# Antibody Fv variants against a Burkholderia DUF6566 protein

Target, a DUF6566 domain-containing protein from Burkholderia: MHASEMFMGHEIRVEATRNERGAWVAHVRIFRDGAPVDLPAPELVTPEWLTCDEALRGGLDQGRIMLKTHDR

Starting Fv: VH: QVQLVQSGAEVKKPGASVKVSCKASGYTFSNQFINWMRQAPGQGLEWMGWIYTFTGITTYADKFQGRVTFTLDTSISTAYMELSRLRSDDTAVYYCAREDDAIPSGDVFDIWGQGTLVTVSS VL: DVVMTQSPLSLPVTLGQPASISCRSSQSLVYSDGKTYLHWYLQKPGQSPQLLIYEASNRFSGVPDRFSGSGSGTDFTLKISRVEAEDVGVYYCMQSFHSPPTFGQGTKLEIK

This is the structural model for those sequences.
């Protein structure tokens, strides 16, 4: 399950997968001009969601926060 | 009509706290950055920080760190700014503003509240 | 913090004449994405600020075409081709490239 959006000149890409407990988790990757950018994660604990769509939205929101809290 | 409506003017004594509300209407409140600015009488604009309306994550300008708190009540589409240990130089008009998320540069404020005058005097 | 310096601070203009406002940043506002992180606001008397120009040169929705923005790097200009009475107020530039976002000190436009 995948989603992406553009925000602040970056592409936020999210892959949602199920973990061993059957919950959905989001894997967030940030790209600038097609190249990956390494940014600090906003949380110490990986959030879990009940549905894939919720995980995709949550991952996009996490990407927005990563970009808003990071200097260019 | 899309708007941010702020609470009314306040008069406070030094050492008190003030809490300003910012209610959104005419659009969906979630998944937005609400920014707070202030403007002292006859002065320019100063950024205070933002809150993300989905998660409640905040960033505060260094000058206000430790004195300002942003909160939400999403059930009524409202953001709050609380400033504590008020001083006379905190006298200003306080504004909330939303970011236009269609503008990729970020930190661009398309809708501003009408402003809330906070007067701090002994 | 990035310092935004506006000139002039006070701008008396005759109705129907052009006006020009300068804004200079202490650091470049152009990023590798080709975008310029410089914006203009107008605060009319007794009102809150309103967005005029975003990303140096783009007019926001509903802004008259007599307003134009230009510049890159560190030097930016807002122009009004024919000043009208409704244009009175304080004009602010703002940068959003470096955290925290910062405003110029303002240019007060008045009809003389």
């Amino acid at each position: 399950m995948h989603a992406s959006e553009m925000f602040m000149g970056h592409e936020i890409r999210v892959e949602a997968t199920r973990n061993e407990r059957g919950a959905w988790v989001a894997h967030v990757r940030i790209f600038r001009d097609g190249a990956p950018v390494d940014l600090p994660a906003p949380e110490l604990v990986t959030p879990e969601w009940l549905t894939c769509d919720e995980a995709l939205r949550g991952g996009l929101d996490q990407g927005r926060i990563m970009l808003k809290t990071h200097d260019r | 009509q899309v708007q941010l409506v702020q609470s009314g003017a306040e008069v406070k004594k030094p050492g008190a706290s003030v809490k300003v509300s910012c209610k959104a209407s005419g659009y969906t409140f979630s998944n937005q950055f609400i920014n707070w600015m202030r403007q002292a009488p006859g002065q320019g604009l100063e950024w205070m920080g933002w809150i993300y309306t989905f998660t409640g994550i905040t960033t505060y300008a260094d000058k206000f760190q430790g004195r300002v708190t942003f909160t939400l009540d999403t059930s009524i589409s409202t953001a709050y700014m609380e400033l504590s240990r008020l001083r006379s130089d905190d006298t200003a008009v306080y504004y909330c503003a939303r970011e236009d998320d269609a503008i990729p540069s970020g930190d661009v404020f398309d809708i501003w509240g009408q402003g809330t005058l906070v007067t701090v005097s002994s | 913090d990035v310092v935004m310096t506006q000139s002039p601070l006070s701008l008396p203009v005759t109705l129907g004449q052009p006006a020009s406002i300068s804004c200079r940043s202490s650091q470049s506002l152009v990023y590798s994405d080709g975008k310029t992180y410089l914006h203009w606001y107008l605060q009319k008397p007794g009102q809150s600020p309103q967005l005029l120009i975003y990303e140096a040169s783009n007019r926001f929705s509903g802004v008259p075409d007599r307003f134009s923005g230009s510049g890159s790097g560190t030097d930016f200009t807002l122009k009004i081709s024919r000043v009208e009475a409704e244009d009175v107020g304080v004009y602010y530039c703002m940068q959003s490239f470096h955290s925290p976002p910062t405003f110029g000190q303002g240019t007060k436009l008045e009809i003389k």

The site centered on a target helix bearing D61, R64, I65, K68 and T69. Heavy-chain F33, W50 and Y52 lay against it, while heavy-chain E99 and D107 formed salt bridges with K68. The light chain met target loop residues R32 and R72.

All structures and binding outcomes here were predicted by a computer model, not measured. Numbering runs sequentially along each chain. Each mutant was built on and compared with the best design so far, called the reference.

## 1. Heavy-chain F33Y + P104Y + light-chain S96W

Heavy-chain F33 touched target F7, R64, I65 and K68. Backbone hydrogen bonds linked heavy-chain P104 to target M8 and G9, and light-chain S96 to target R72. The mutant ranked worse. It could not be placed reliably, so crowding by three larger side chains was only a possible cause.

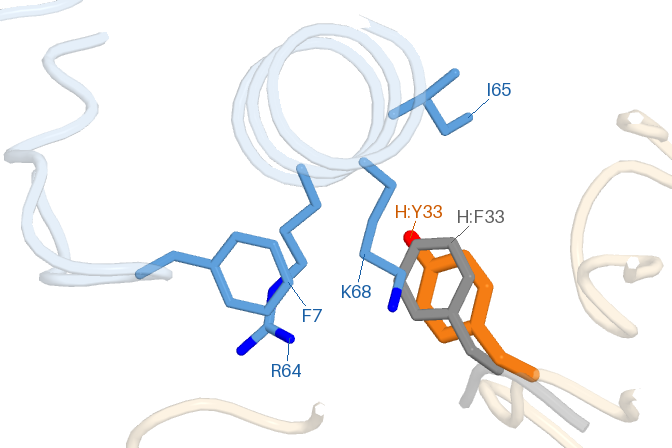
Heavy-chain F33Y, with the old side chain gray, the new one orange and target F7, R64, I65 and K68 blue. Each close-up shows one of several predicted models, with close polar atoms joined by dashes; only those that persist from model to model count as bonds in the text.

## 2. Heavy-chain F33Q + light-chain D33Q

Heavy-chain F33 lay against the helix, whereas light-chain D33 only grazed target G9 and R32. Predicted affinity was lower. No dependable structure emerged, but a flexible, polar glutamine may have substituted poorly for the ring's broad nonpolar face.

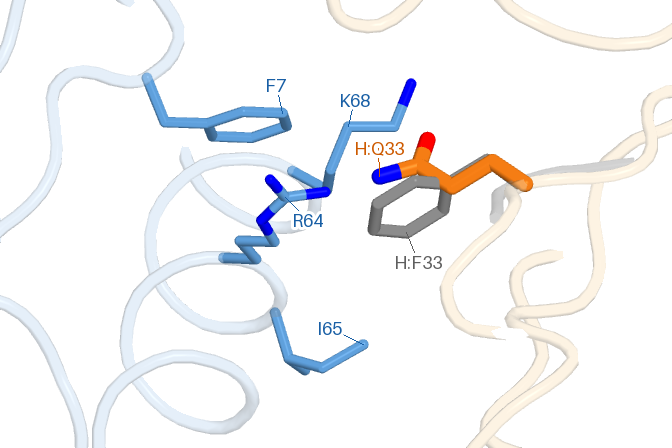
Heavy-chain F33Q, overlaid on the earlier design's pose, with target F7, R64, I65 and K68.

## 3. Heavy-chain F33E + W50Y + light-chain S32H

Heavy-chain F33 and W50 shared target I65 and K68, with W50 also reaching T69. Light-chain S32 brushed target R32 and D33. The combination was predicted to be deleterious. Its binding geometry was uncertain, though reduced aromatic cover over the helix was a plausible cost.

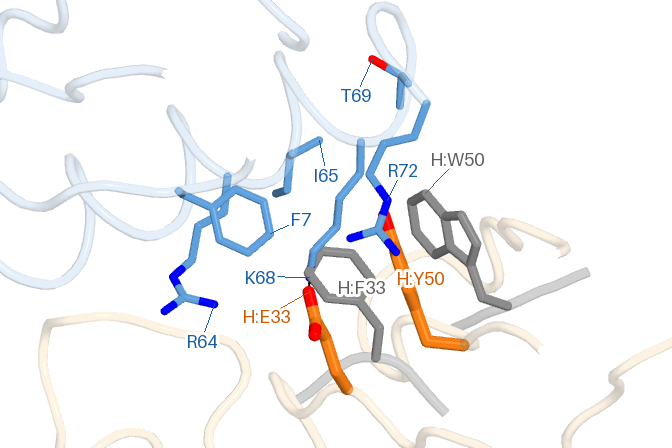
Heavy-chain F33E + W50Y beside target F7, R64, I65, K68, T69 and R72.

## 4. Heavy-chain I57V + light-chain F97E

Heavy-chain I57 touched target I65, and light-chain F97 held target R72 through packing and a backbone hydrogen bond. The mutant ranked about level with the reference and was not kept.

Valine still reached I65, but glutamate scarcely met R72, which also lost its contacts with light-chain Y37 and S96. New packing, of heavy-chain T55 against target I65 and light-chain Y31 against target H10, may have compensated.

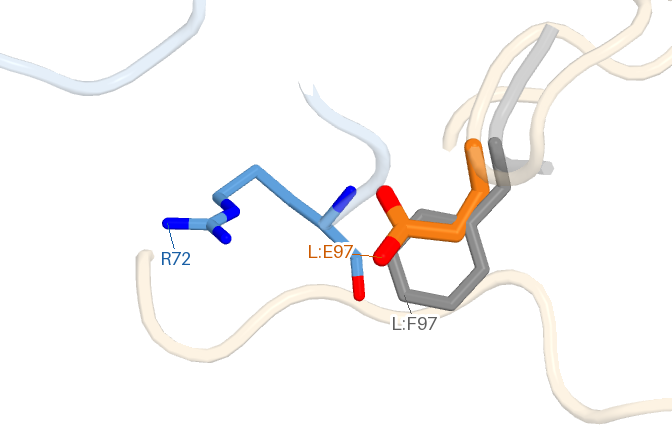
Light-chain F97E beside target R72.

## 5. Heavy-chain S105N + light-chain F97T

Heavy-chain S105 made marginal contact with target M8 and R72, while light-chain F97 rested on R72. Predicted affinity was essentially unchanged, and the reference stood.

Asparagine packed against target M8 and hydrogen-bonded to the G9 backbone, while threonine largely let go of R72. Either the effects canceled or, as mutant 4 also suggested, the F97 ring contributed little.

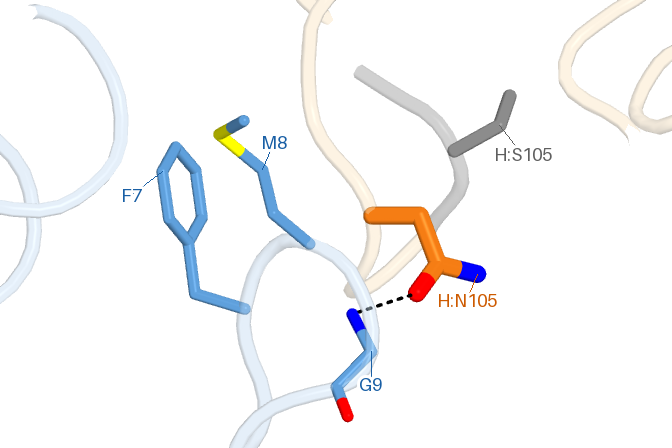
Heavy-chain S105N beside target F7, M8 and G9.

## 6. Heavy-chain F33T + P104I

F33 spanned target F7 and the helix, and P104 paired with the backbone of target M8 and G9. This mutant was expected to be a weaker binder. Its contacts could not be assigned. Threonine may have left a gap, or losing proline may have loosened CDR-H3.

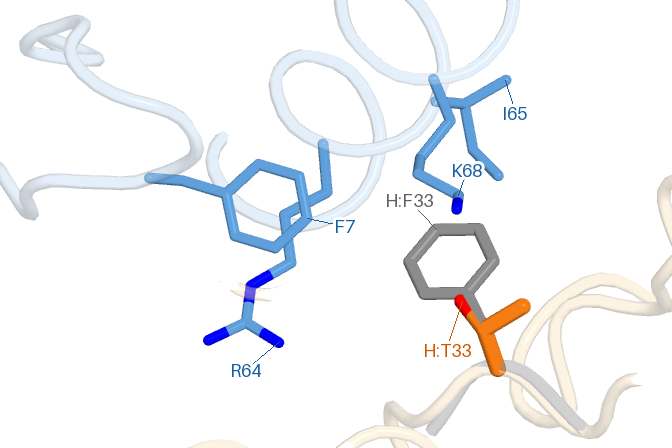
Heavy-chain F33T, overlaid on the earlier design's pose, with target F7, R64, I65 and K68.

## 7. Light-chain H98S + S99I

In CDR-L3, H98 had no consistent partner and S99 only skimmed target D71. The pair ranked better and became the reference.

S98 hydrogen-bonded to target D71, while I99 packed against target T69 and D71 and bonded to D71 through its backbone. Light-chain Y31 also gained contact with target H10. The benefit probably came from engaging the end of the helix, although neither replacement was tested alone.

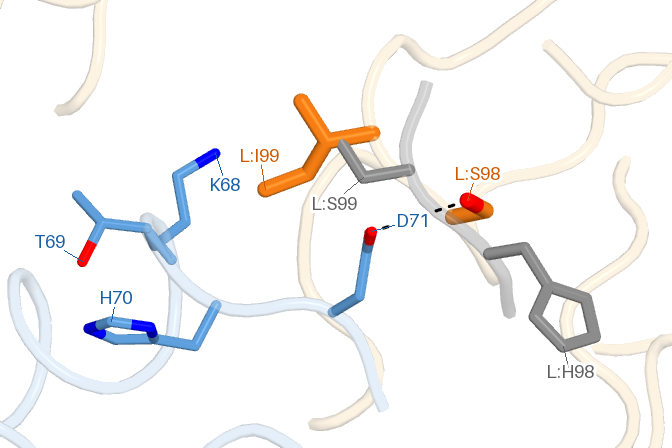
Light-chain H98S + S99I beside target K68, T69, H70 and D71.

## 8. Heavy-chain E99Y + G106I

In CDR-H3, E99 formed a salt bridge with target K68, and G106 lightly touched target M8. Predicted affinity was far lower, with no trustworthy pose. Tyrosine could not supply the charge that complemented K68, and isoleucine may have strained a loop that relied on glycine's flexibility.

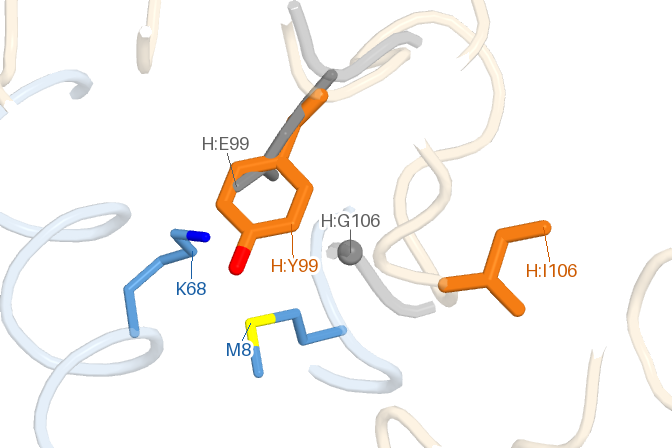
Heavy-chain E99Y + G106I, overlaid on the earlier design's pose, with target M8 and K68.

## 9. Heavy-chain F54H + light-chain Y37K

Heavy-chain F54 leaned on target D61, and light-chain Y37 on target R72. Together the replacements were predicted to be neutral, and they were not retained.

Histidine touched target R57 and hydrogen-bonded to D61, which heavy-chain T55 now also reached. Lysine found no stable partner, and heavy-chain N31 and light-chain I99 lost their hydrogen bonds to the target. The gains and losses apparently balanced.

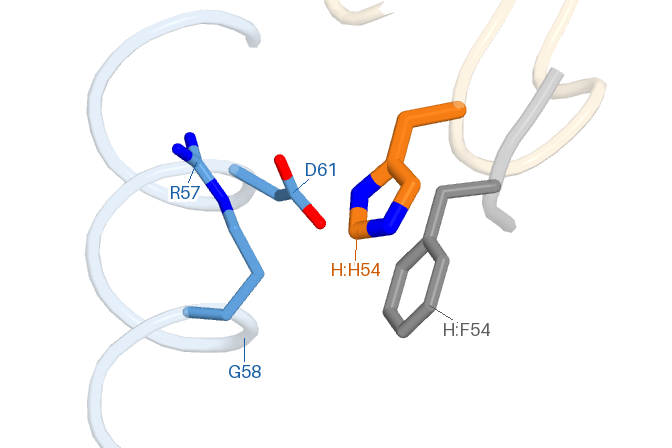
Heavy-chain F54H beside target R57, G58 and D61.

## 10. Heavy-chain Y52K + light-chain Y31Q + I99Y

Heavy-chain Y52 hydrogen-bonded to target D61 and covered I65. Light-chain Y31 touched target H10, R32 and R72, and light-chain I99 met target T69 and D71. The mutant ranked far worse. Its placement was unresolved, and disturbing three contact patches at once left the cause unclear.

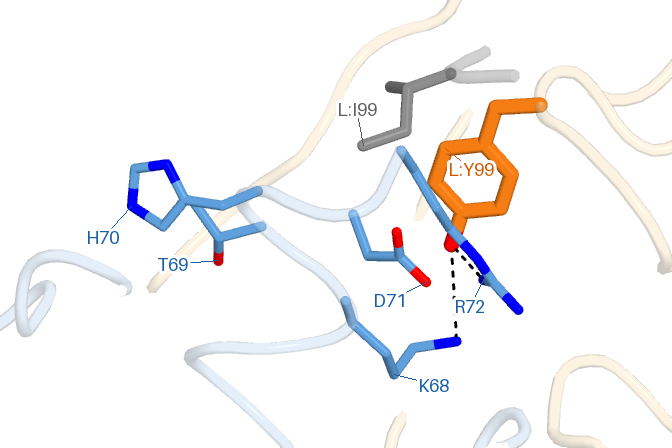
Light-chain I99Y beside target K68, T69, H70, D71 and R72.

## 11. Heavy-chain F33D + light-chain S32D

In this reference, heavy-chain F33 contacted target R64, I65 and K68, while light-chain S32 grazed target R32. Weaker binding was predicted, and no reliable complex emerged. Although both positions lay near positive charges, the helix may have needed nonpolar cover along its arginine and lysine side chains more than another acid.

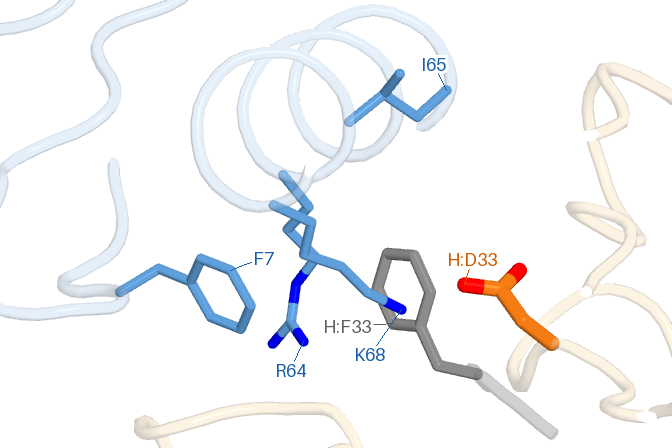
Heavy-chain F33D beside target F7, R64, I65 and K68.

## 12. Heavy-chain F33Q + W50Y

The two original rings together covered target R64, I65, K68 and T69. Replacing both was predicted to be strongly deleterious. The new contacts were indeterminate, but shrinking neighboring aromatics may have stripped the packing around K68. The drop was larger than in mutant 2, which also carried F33Q, though both the reference and the accompanying replacement differed.

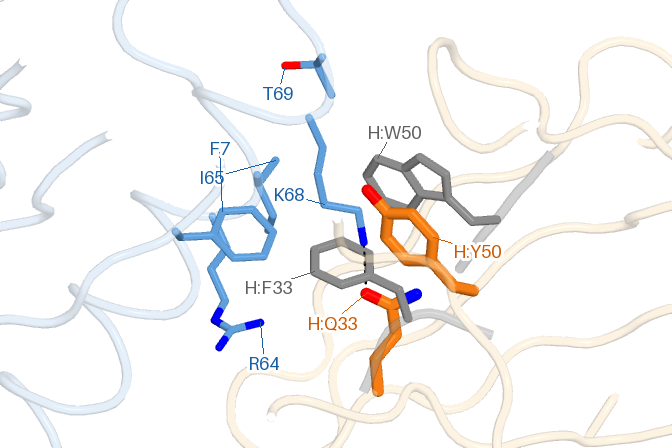
Heavy-chain F33Q + W50Y, overlaid on the earlier design's pose, with target F7, R64, I65, K68 and T69.

## 13. Heavy-chain N31R + F54G + T55S

N31 hydrogen-bonded to target D61, F54 lay against the same residue, and T55 brushed target I65. This mutant ranked far better, and all three replacements were carried forward.

R31 formed salt bridges with target E5 and D61. It also packed against target R64 and made a backbone hydrogen bond to it, despite their like charges. G54 and S55 made little or no contact. Light-chain D33 gained target R32, while heavy-chain P104 lost its bond to target M8 and light-chain Y31 left target H10. Arginine's reach across two acids was the likeliest explanation, but removing the bulky F54 may also have helped.

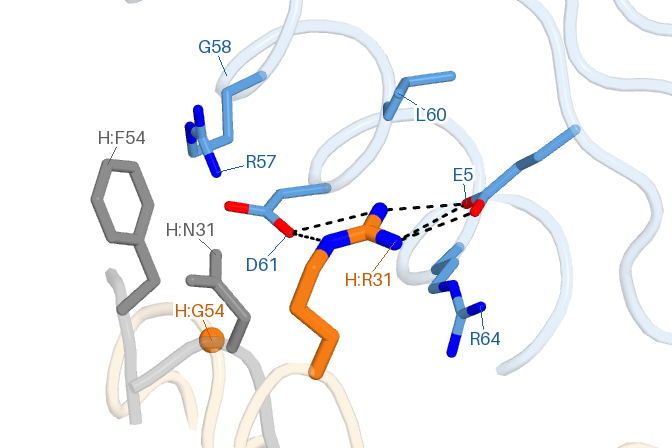
Heavy-chain N31R + F54G beside target E5, R57, G58, L60, D61 and R64.

## 14. Heavy-chain S55T + I57Y

In CDR-H2, S55 lacked a steady contact and I57 touched target I65. Predicted affinity was higher, making this the new reference.

The restored T55 packed against target D61, and Y57 reached target P42 as well as I65. This wider coverage seemingly outweighed the loss of I65 contacts from heavy-chain F33 and W50, and of the hydrogen bond between light-chain F97 and target R72.

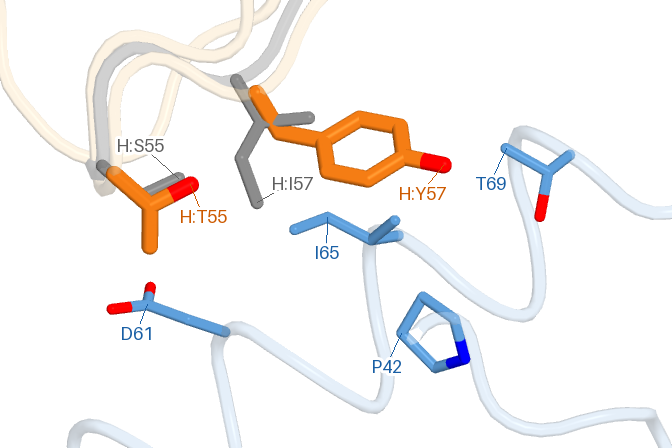
Heavy-chain S55T + I57Y beside target P42, D61, I65 and T69.

## 15. Heavy-chain Y52D + G54D

Y52 hydrogen-bonded to target D61 and lay across D61, R64 and I65, while G54 hardly reached D61. The mutant was expected to be a far weaker binder.

Both aspartates sat close to the negatively charged D61. Repulsion and the loss of tyrosine's contacts probably overwhelmed a new salt bridge between heavy-chain D54 and target R57.

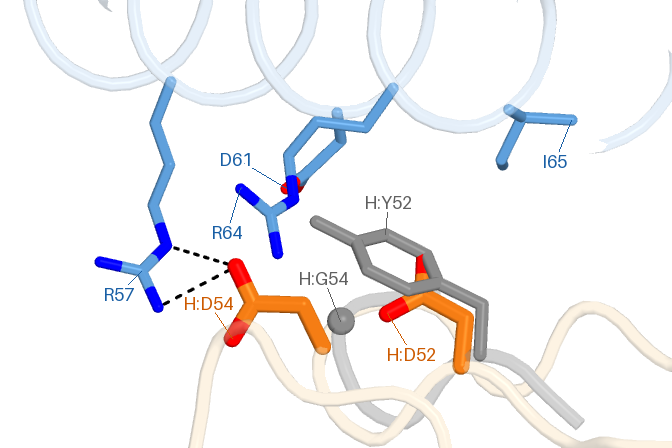
Heavy-chain Y52D + G54D beside target R57, D61, R64 and I65.

## 16. Heavy-chain W50Y + light-chain S98H

Heavy-chain W50 covered target K68 and T69, and light-chain S98 hydrogen-bonded to target D71. The ranking hardly moved, so the reference stayed.

Tyrosine kept the K68 contact and histidine the D71 bond. Heavy-chain Y57 picked up target T69, heavy-chain D101 bridged to target R64, and light-chain F97 regained its bond to target R72, while light-chain S32 lost one to target R32. A smaller aromatic at heavy-chain 50 thus appeared tolerable with F33 and Y57 present.

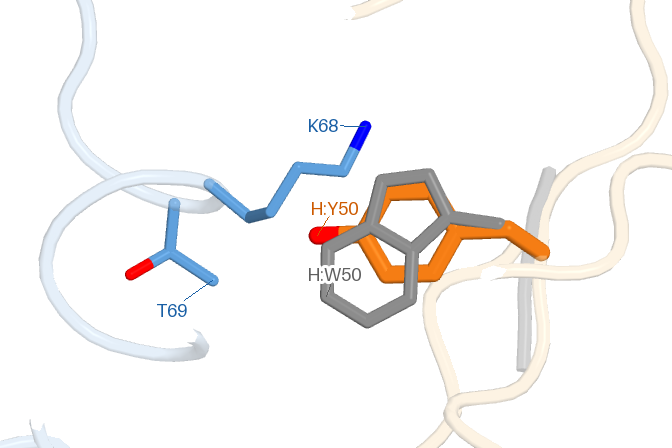
Heavy-chain W50Y beside target K68 and T69.

## The best design and what the target favored

Mutant 14 was the best design overall: VH: QVQLVQSGAEVKKPGASVKVSCKASGYTFSRQFINWMRQAPGQGLEWMGWIYTGTGYTTYADKFQGRVTFTLDTSISTAYMELSRLRSDDTAVYYCAREDDAIPSGDVFDIWGQGTLVTVSS VL: DVVMTQSPLSLPVTLGQPASISCRSSQSLVYSDGKTYLHWYLQKPGQSPQLLIYEASNRFSGVPDRFSGSGSGTDFTLKISRVEAEDVGVYYCMQSFSIPPTFGQGTKLEIK

It ranked far better than the start and had a confidently modeled interface. Its net changes were heavy-chain N31R + F54G + I57Y and light-chain H98S + S99I.

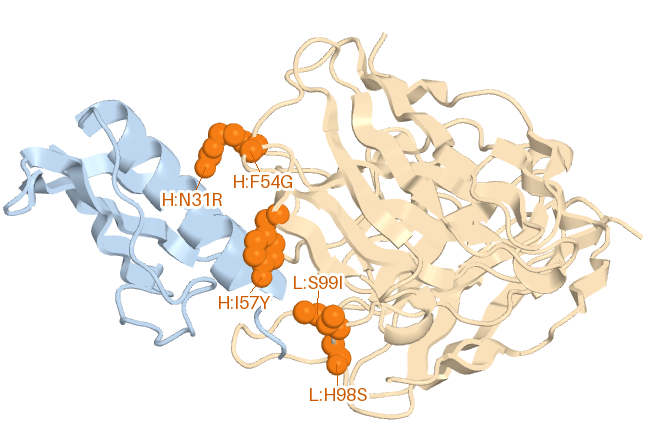
The final complex, with the target pale blue, the binder pale orange and side chains that differ from the start as orange spheres.

The predictions favored aromatic cover over the target helix, flanked by complementary charges. On the heavy chain, that meant F33 and Y52, an aromatic at 50, Y57 extending to target P42, R31 between target E5 and D61, and acids at 99 and 107 against target K68. On the light chain, they favored isoleucine at 99 against target T69 and D71, beside a hydrogen-bonding serine or histidine at 98. Light-chain 97 appeared permissive, and heavy-chain 54 did not seem to need a ring.

The predictions disfavored acids facing target D61, and every mutant that replaced heavy-chain F33, Y52 or E99 ranked worse, even one with the conservative F33Y. Because replacements always came in groups, these preferences for individual positions remained inferences.